The starting design is a 69-residue minibinder that lays its first two helices against the Spo0A C-terminal domain-containing protein of Neglectibacter timonensis.

Target: MTNSTGTAGGLLDRVAKHRTRIGYGYLETAVELVIRKGVFPAKGLMKLYGEIAEREKKSARTVSRDIARAVEDLWECGDVKLLQKLLDRQMISGTSPGETIFLLANYLSGGKIRLK

Starting binder: QNYEGWTEEELRRERRFGIYAYAARSQLDAGNIEDAIETLAYILARGLVKSPYAKRKIAEFKRKLAKAL

The predicted pose of the binder on its target:
């Protein structure tokens, strides 16, 4: 049986308390896109959000806001101890949406995400 | 690590350092040496190595990278 923590959806299922909020769907898609591309757009985050927005028939600002709310929920209400263990990370306060997307994509890909 | 008295900017820089240092370490551990070098270059170019902790971690990483080459 495939380990559910090996996919973005499965990992979020384990760690997010309010998993059904729409921003988690966008976050899941963002992580999947980064994994597929193999590259995290350190300065092109809004371009990534624009790709999601086009697929979802929303504005990039709406996607960005919903992702930010999900990321805030994840680190404030989620299973932070499990996240810290999986990500080998000590500091979690104020972790941004972009940082979160990169961390999750890097973890799920086994360290294969390039920063460009 | 004690963050008492740090400004918001210093905290943000340290968080960014931690994330990219983790990425570089992950890449090196996975055998992706070229990617690890690129991530190290990014860390340095963005001025993320300011705290004594960050300086120690980068020195450790550079030694580990050198052994992998």
């Amino acid at each position: 049986m495939t380990n559910s923590t090996g996919t973005a959806g499965g990992l979020l299922d384990r760690v997010a308390k309010h998993r059904t909020r729409i921003g988690y769907g966008y976050l899941e898609t963002a992580v999947e896109l980064v994994i597929r591309k193999g590259v995290f757009p350190a300065k092109g985050l809004m371009k990534l959000y624009g790709e999601i927005a086009e697929r979802e028939k929303k504005s990039a600002r709406t996607v960005s806001r919903d992702i930010a709310r999900a990321v805030e929920d994840l680190w404030e209400c989620g299973d932070v101890k499990l996240l810290q263990k999986l990500l080998d990370r000590q500091m979690i306060s104020g972790t941004s949406p972009g940082e979160t997307i990169f961390l999750l994509a890097n973890y799920l890909s086994g360290g294969k995400i390039r920063l460009k | 690590q004690n963050y008492e008295g740090w400004t918001e900017e210093e905290l943000r820089r340290e968080r960014r350092f931690g994330i990219y240092a983790y990425a570089a370490r992950s890449q090196l551990d996975a055998g992706n040496i070229e990617d690890a070098i690129e991530t190290l270059a990014y860390i340095l170019a963005r001025g993320l190595v300011k705290s004594p902790y960050a300086k120690r971690k980068i020195a450790e990483f550079k030694r580990k990278l050198a052994k992998a080459l």

On the binder's first helix, Arg15 meets the target's Met91–Gly94 loop, while Ile19, Tyr20, Tyr22 and Ala23 cover a greasy patch around target Phe102 and Leu103. On its second, Asp35 and Glu38 form salt bridges with target Arg114. Every structure and binding outcome here is computed, not measured. Each mutant is compared with the parent sequence, the best design up to that point.

## Position 23

How does predicted affinity change with p.Ala23Ile? It falls. Binder Ala23 rests against target Phe102, and the mutant has no dependable pose. Isoleucine suits an aromatic neighbor chemically, but may lack room in this arrangement.

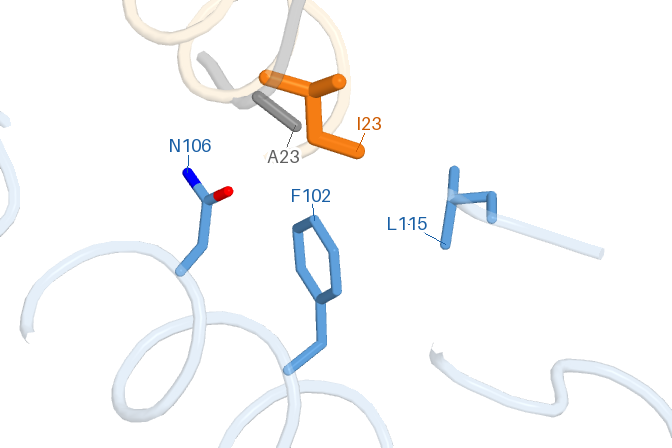
The p.Ala23Ile swap near target Phe102, with the old side chain gray, the new one orange and target residues blue. Dashes in these pictures mark polar contacts in a single prediction; the text follows the consensus of the predictions, so the two can differ.

## Positions 16 and 19

What would you expect from p.Arg16Lys with p.Ile19Glu? Weaker binding, probably. Binder Arg16 only grazes target Glu99, but Ile19 sits against Glu99, Phe102 and Leu103. No clear pose emerges, plausibly because glutamate brings negative charge into a greasy site beside another acid.

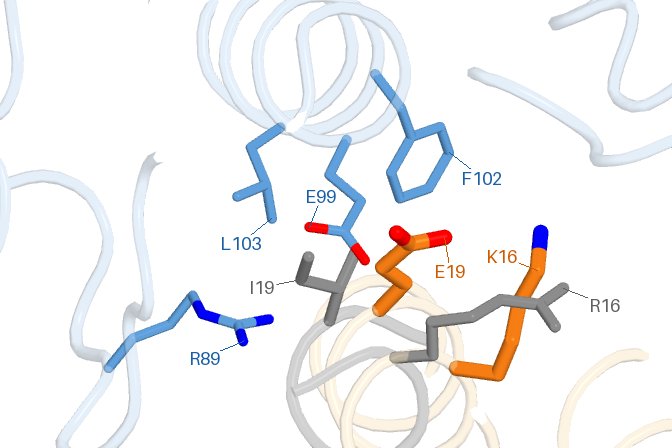
The p.Arg16Lys and p.Ile19Glu swaps near target Glu99, Phe102 and Leu103.

## Positions 18 and 26

Could p.Gly18Asn with p.Ser26Asp weaken the interaction? Yes, the prediction is weaker. Binder Gly18 has no lasting contact, and Ser26 just brushes target Asn106 and Gly111. The mutant's placement is uncertain, and these sparse contacts do not explain the loss.

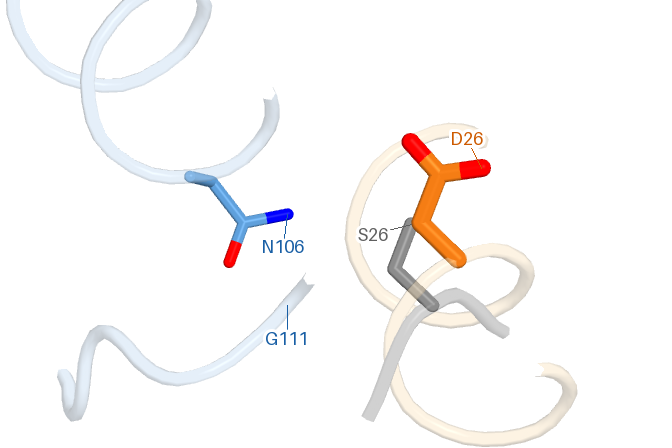
The p.Ser26Asp swap near target Asn106 and Gly111.

## Positions 15 and 25

How does p.Arg15Gln with p.Arg25Gln stack up against the parent sequence? Roughly level in predicted binding. Binder Gln15 keeps arginine's contact with target Met91 and its hydrogen bond to the Ser93 backbone. Binder position 25 loses its salt bridge to target Asp88, which therefore looks dispensable. The parent stays.

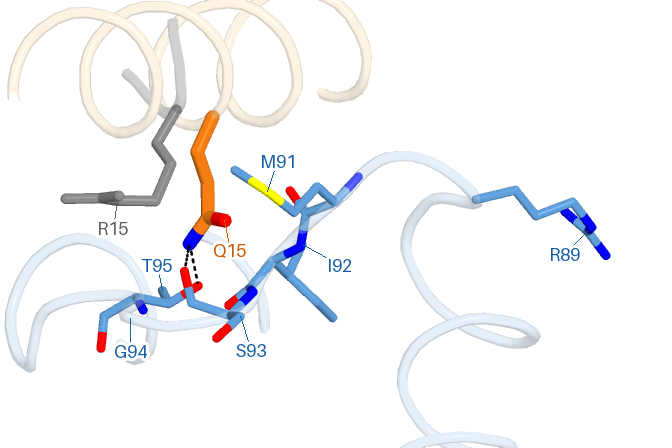
The p.Arg15Gln swap beside target Met91, Ser93 and Gly94.

## Positions 35 and 39

What happens to predicted affinity with p.Asp35Asn and p.Thr39Val? It rises, and both swaps are carried forward. Binder Asn35 still lies against target Arg114, without the salt bridge, while Val39 lacks threonine's steady contact with target Leu115. Binder Gln27 gains a hydrogen bond to the target's Gly111 backbone, so slight reseating may explain the gain.

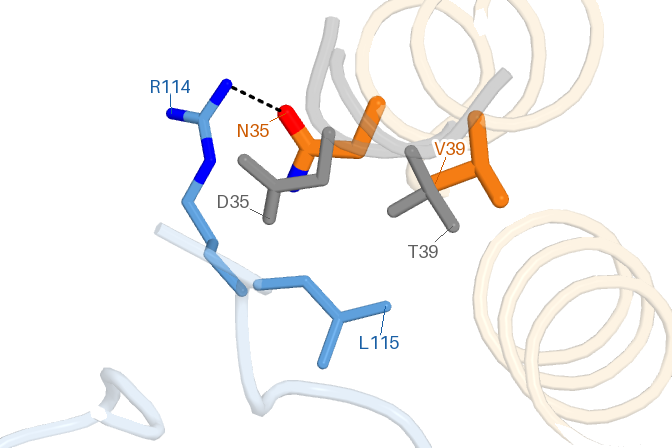
The p.Asp35Asn and p.Thr39Val swaps near target Arg114 and Leu115.

## Positions 3 and 22

What should p.Tyr3His with p.Tyr22Met do? Expect much weaker binding, with no trustworthy pose. Binder Tyr3 touches target Met91. Binder Tyr22 lies against target Leu87, Leu103 and Asn106 and hydrogen-bonds to the Tyr107 backbone. Methionine offers neither ring nor hydroxyl, though either swap could be responsible.

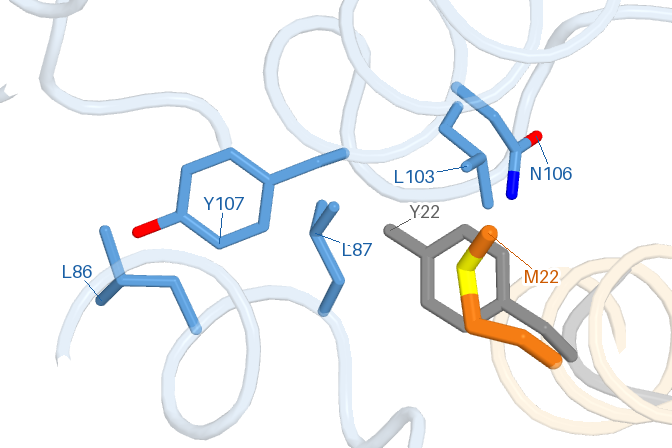
The p.Tyr22Met swap among target Leu87, Leu103, Asn106 and Tyr107.

## Positions 15 and 26

Could p.Arg15Tyr with p.Ser26Asp loosen binding? Yes, sharply, by prediction. In the parent sequence, Arg15 hydrogen-bonds to the backbone of target Ser93 and Gly94, and Ser26 to target Asn106. The mutant finds no settled position; a rigid ring and a new charge may each disrupt these bonds.

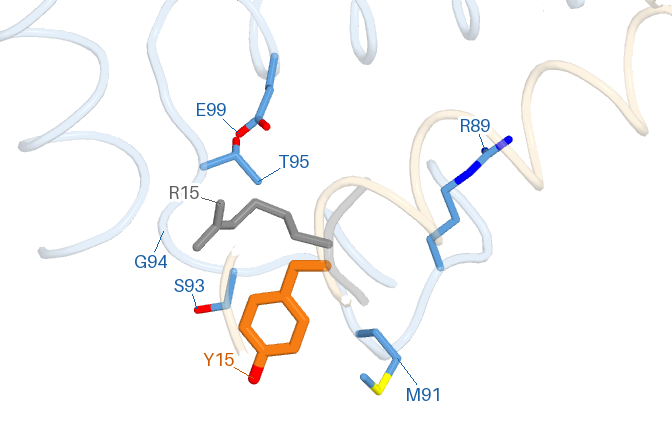
The p.Arg15Tyr swap beside target Met91, Ser93 and Gly94.

## Position 15

How does p.Arg15Ile compare with the parent sequence? Far behind in predicted binding, with no reliable pose. Isoleucine removes a positive charge near target Arg89, but its side chain cannot hydrogen-bond to the target loop. Since glutamine was tolerated earlier, a flexible hydrogen-bond donor seems to matter more than charge.

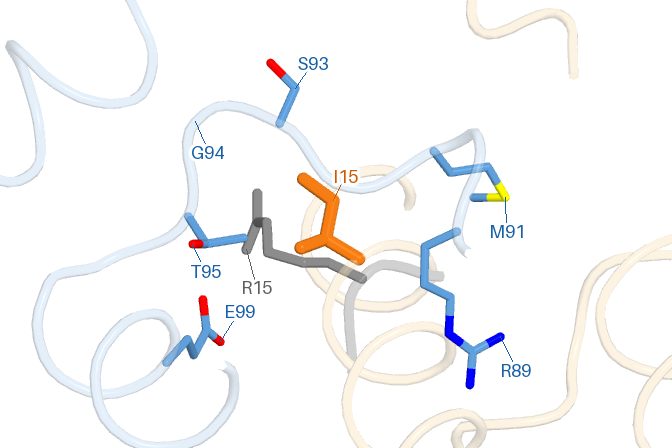
The p.Arg15Ile swap near target Arg89, Ser93 and Gly94.

## Position 35

How does predicted affinity respond to p.Asn35Asp? It falls steeply, and the pose becomes uncertain. Binder Asn35 rests on target Arg114, so restoring an acid might seem attractive. Yet with binder Val39 present, the neutral amide is favored, perhaps because aspartate costs more to strip of water.

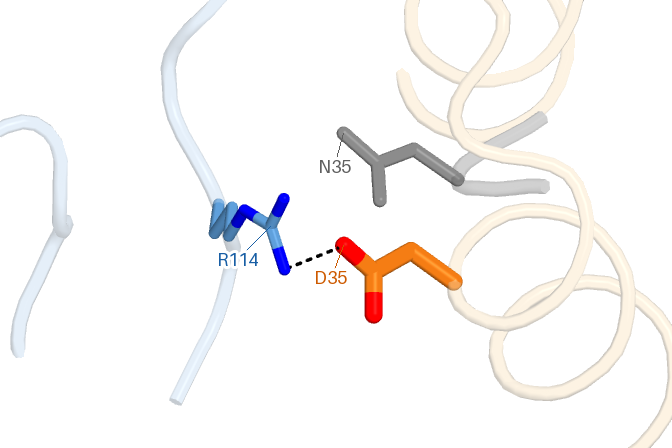
The p.Asn35Asp swap beside target Arg114.

## Positions 19 and 23

What would you expect from p.Ile19Val with p.Ala23Ile? Much stronger predicted binding, and this mutant becomes the parent sequence.

The binder shifts. Its Val19 leaves target Arg89 and Phe102 and meets Thr95, while its Ile23 spans target Phe102, Leu103 and Asn106. Binder Arg16 gains a salt bridge to target Glu99 and binder Tyr20 settles on Glu99 and Phe102, although binder Tyr3 and Arg15 release target Met91. Isoleucine at 23 fared worse in the starting design, so shrinking position 19 may make room for it, though positions 35 and 39 have also changed since.

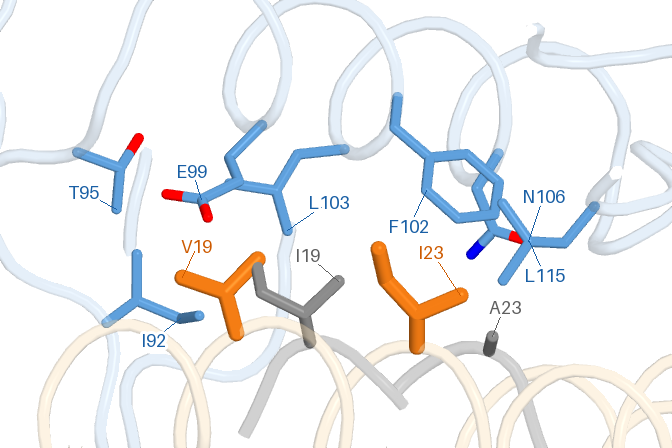
The p.Ile19Val and p.Ala23Ile swaps against target Thr95, Phe102, Leu103 and Asn106.

## Positions 23 and 27

Might p.Ile23Phe with p.Gln27Val weaken the interaction? Yes, the predicted loss is large, and no convincing pose remains. Phenylalanine may overfill binder Ile23's place against target Phe102 and Leu103. Valine cannot reproduce binder Gln27's hydrogen bonds to target Asn106 and the Ile113 backbone.

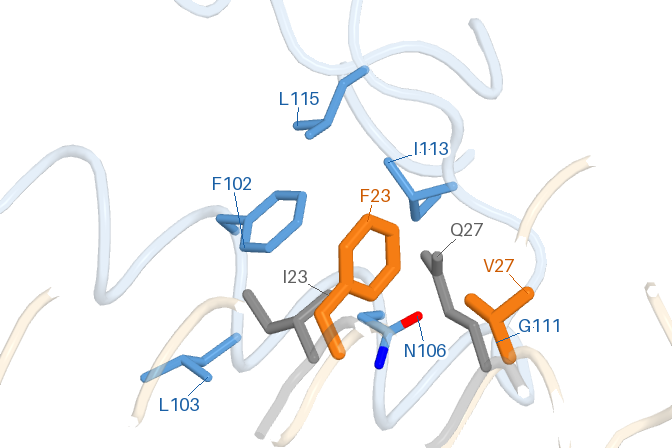
The p.Ile23Phe and p.Gln27Val swaps near target Phe102, Asn106 and Ile113.

## Positions 19 and 35

Where does p.Val19Ala with p.Asn35Ser stand? About level in predicted binding, so the parent sequence stays. Binder Ala19 loses target Thr95 but keeps Glu99 and Leu103. Binder position 35 moves its hydrogen bond from the backbone of target Gly111 to that of Ile113, and binder Glu34 pairs with target Arg114. Small, neutral residues seem acceptable at both sites.

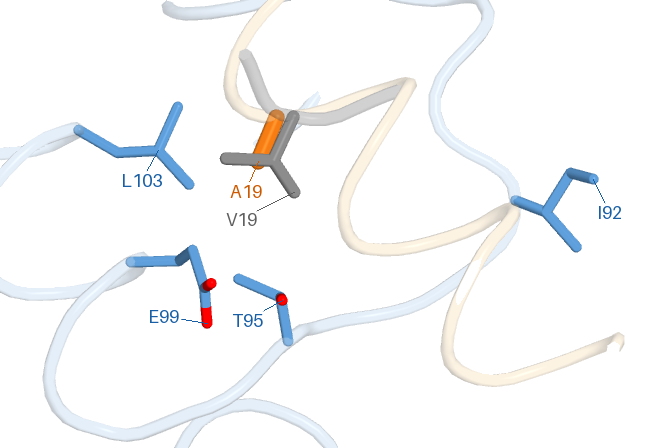
The p.Val19Ala swap near target Thr95, Glu99 and Leu103.

## Positions 20 and 38

How does predicted affinity change with p.Tyr20Ser and p.Glu38Asp? It drops sharply, leaving the pose unresolved. Binder Tyr20 covers target Glu99 and Phe102, and binder Glu38 pairs with target Arg114. Both replacements are shorter and may fail to reach.

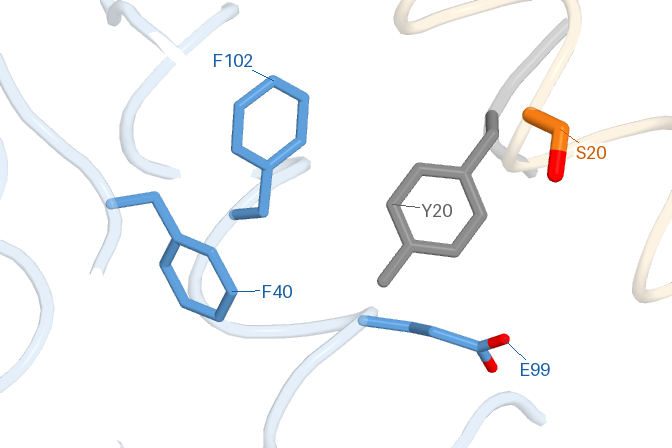
The p.Tyr20Ser swap beside target Glu99 and Phe102.

## Position 18

What would you expect from p.Gly18Asn alone? Stronger binding, probably, and the swap is kept. Binder Gly18 scarcely reaches target Ile92, whereas Asn18 hydrogen-bonds to the target's Met91 backbone. That apparently outweighs lost bonds from binder Tyr22 and Asn35 to the backbone of target Leu87 and Gly111. This casts suspicion on its earlier partner, p.Ser26Asp, although the parent differed then.

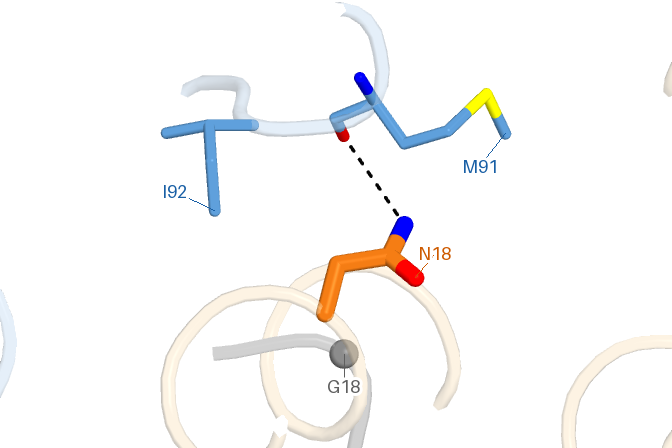
The p.Gly18Asn swap beside target Met91 and Ile92.

## Positions 18 and 35

Could p.Asn18Arg with p.Asn35Asp weaken binding? Yes, greatly, in the model. Binder Arg18 loses the hydrogen bond to target Met91, and binder Asp35 only skims target Gly111–Arg114. Binder Glu38's salt bridge and Val19's contact with target Thr95 also disappear. The result fits aspartate's earlier showing alone, but arginine may contribute.

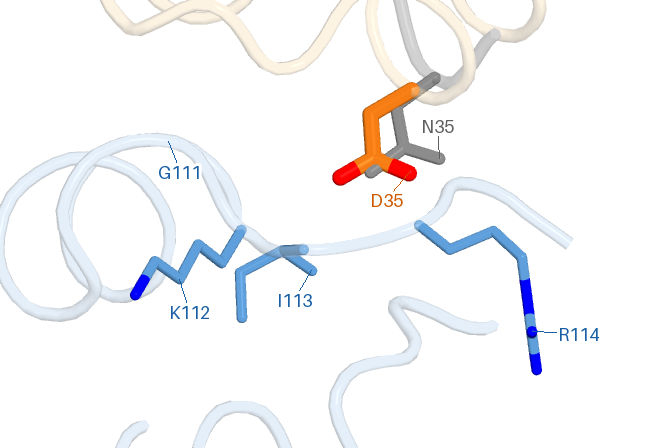
The p.Asn35Asp swap along target Gly111 through Arg114.

## Position 39

How does p.Val39Tyr measure up to the parent sequence? Far behind in predicted binding. Binder Val39 now nestles against target Leu115, while the mutant cannot be placed reliably. A large ring probably does not fit where threonine and valine do.

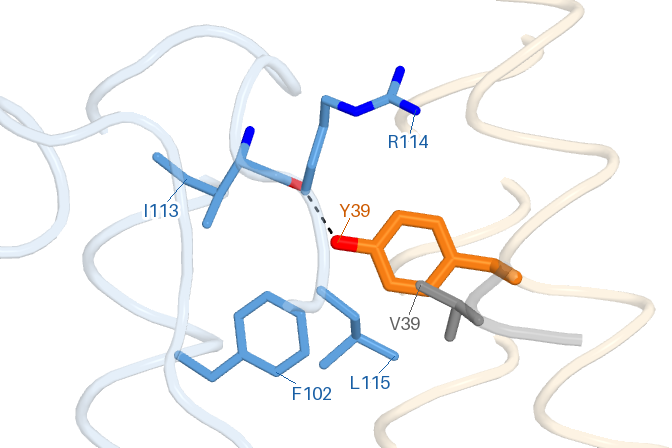
The p.Val39Tyr swap near target Phe102 and Leu115.

## Positions 20 and 25

What happens to predicted affinity with p.Tyr20His and p.Arg25Tyr? It falls a long way. Binder His20 still touches target Glu99 and Phe102 but lacks tyrosine's hydrogen bond to Glu99. Binder position 25 hardly meets target Arg89 either way, while binder Lys57 moves near that like charge. The lost bond and added repulsion may both count.

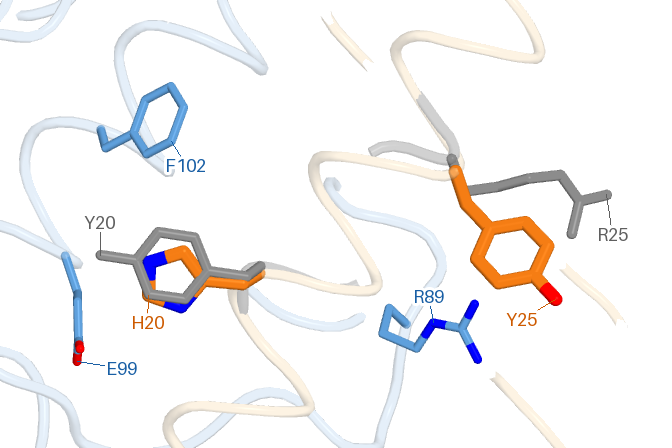
The p.Tyr20His and p.Arg25Tyr swaps near target Arg89, Glu99 and Phe102.

## Positions 19 and 23 together

What should p.Val19Ile with p.Ile23Leu do? Expect much weaker binding. Binder Ile19 adds contact with target Glu99, while binder Arg16 stops resting on it. Binder Leu23 keeps isoleucine's partners, and binder Tyr22 and Asn32 gain backbone hydrogen bonds. The contacts do not explain so large a drop; side-chain shape may.

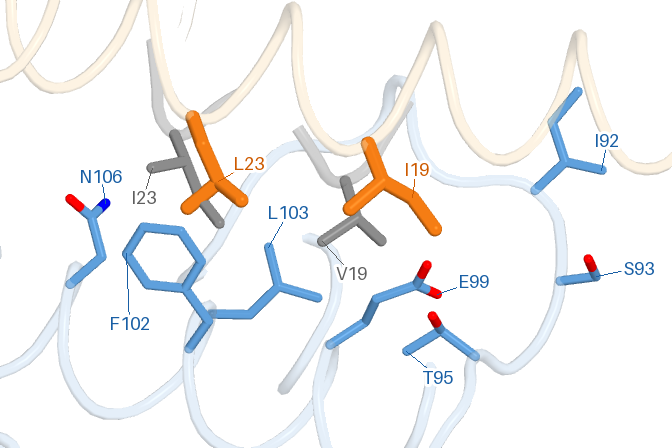
The p.Val19Ile and p.Ile23Leu swaps near target Glu99, Phe102 and Leu103.

## What this target wants

The best design overall carries p.Gly18Asn, p.Ile19Val, p.Ala23Ile, p.Asp35Asn and p.Thr39Val. It has a confidently modeled interface and is predicted to bind far better than the start.

Final binder: QNYEGWTEEELRRERRFNVYAYIARSQLDAGNIENAIEVLAYILARGLVKSPYAKRKIAEFKRKLAKAL

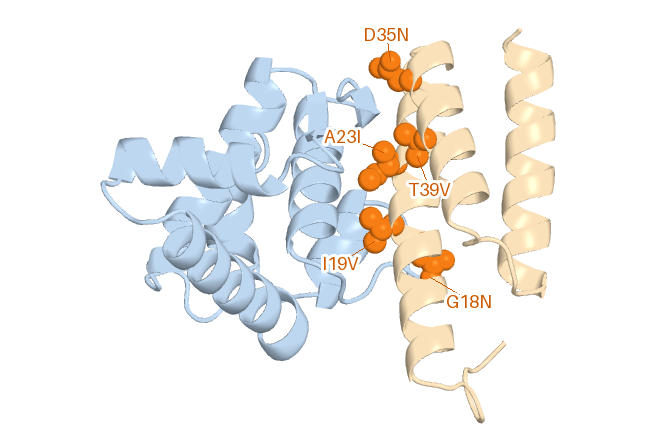
The final complex, with the target pale blue, the binder pale orange and side chains changed from the start as orange spheres.

Over target Phe102 and Leu103, the predictions favor a closely fitted hydrophobic core: a small residue at binder position 19, isoleucine at 23, and tyrosines at 20 and 22.

Around it, they favor polar partners. Binder Arg15 and Asn18 bond to the backbone of the target's Met91–Gly94 loop, binder Arg16 and Tyr20 engage target Glu99, and binder Ser26 and Gln27 meet target Asn106. Near target Arg114 and Leu115, the binder does best with a neutral polar residue at 35, glutamate at 38 and a compact side chain at 39.

The predictions argue against isoleucine at binder position 15, aspartate at 35 and tyrosine at 39. Less certainly, since they were tried only in pairs, acids at 19 or 26, a ring at 23, and replacing Tyr20 or Tyr22 also look worth avoiding.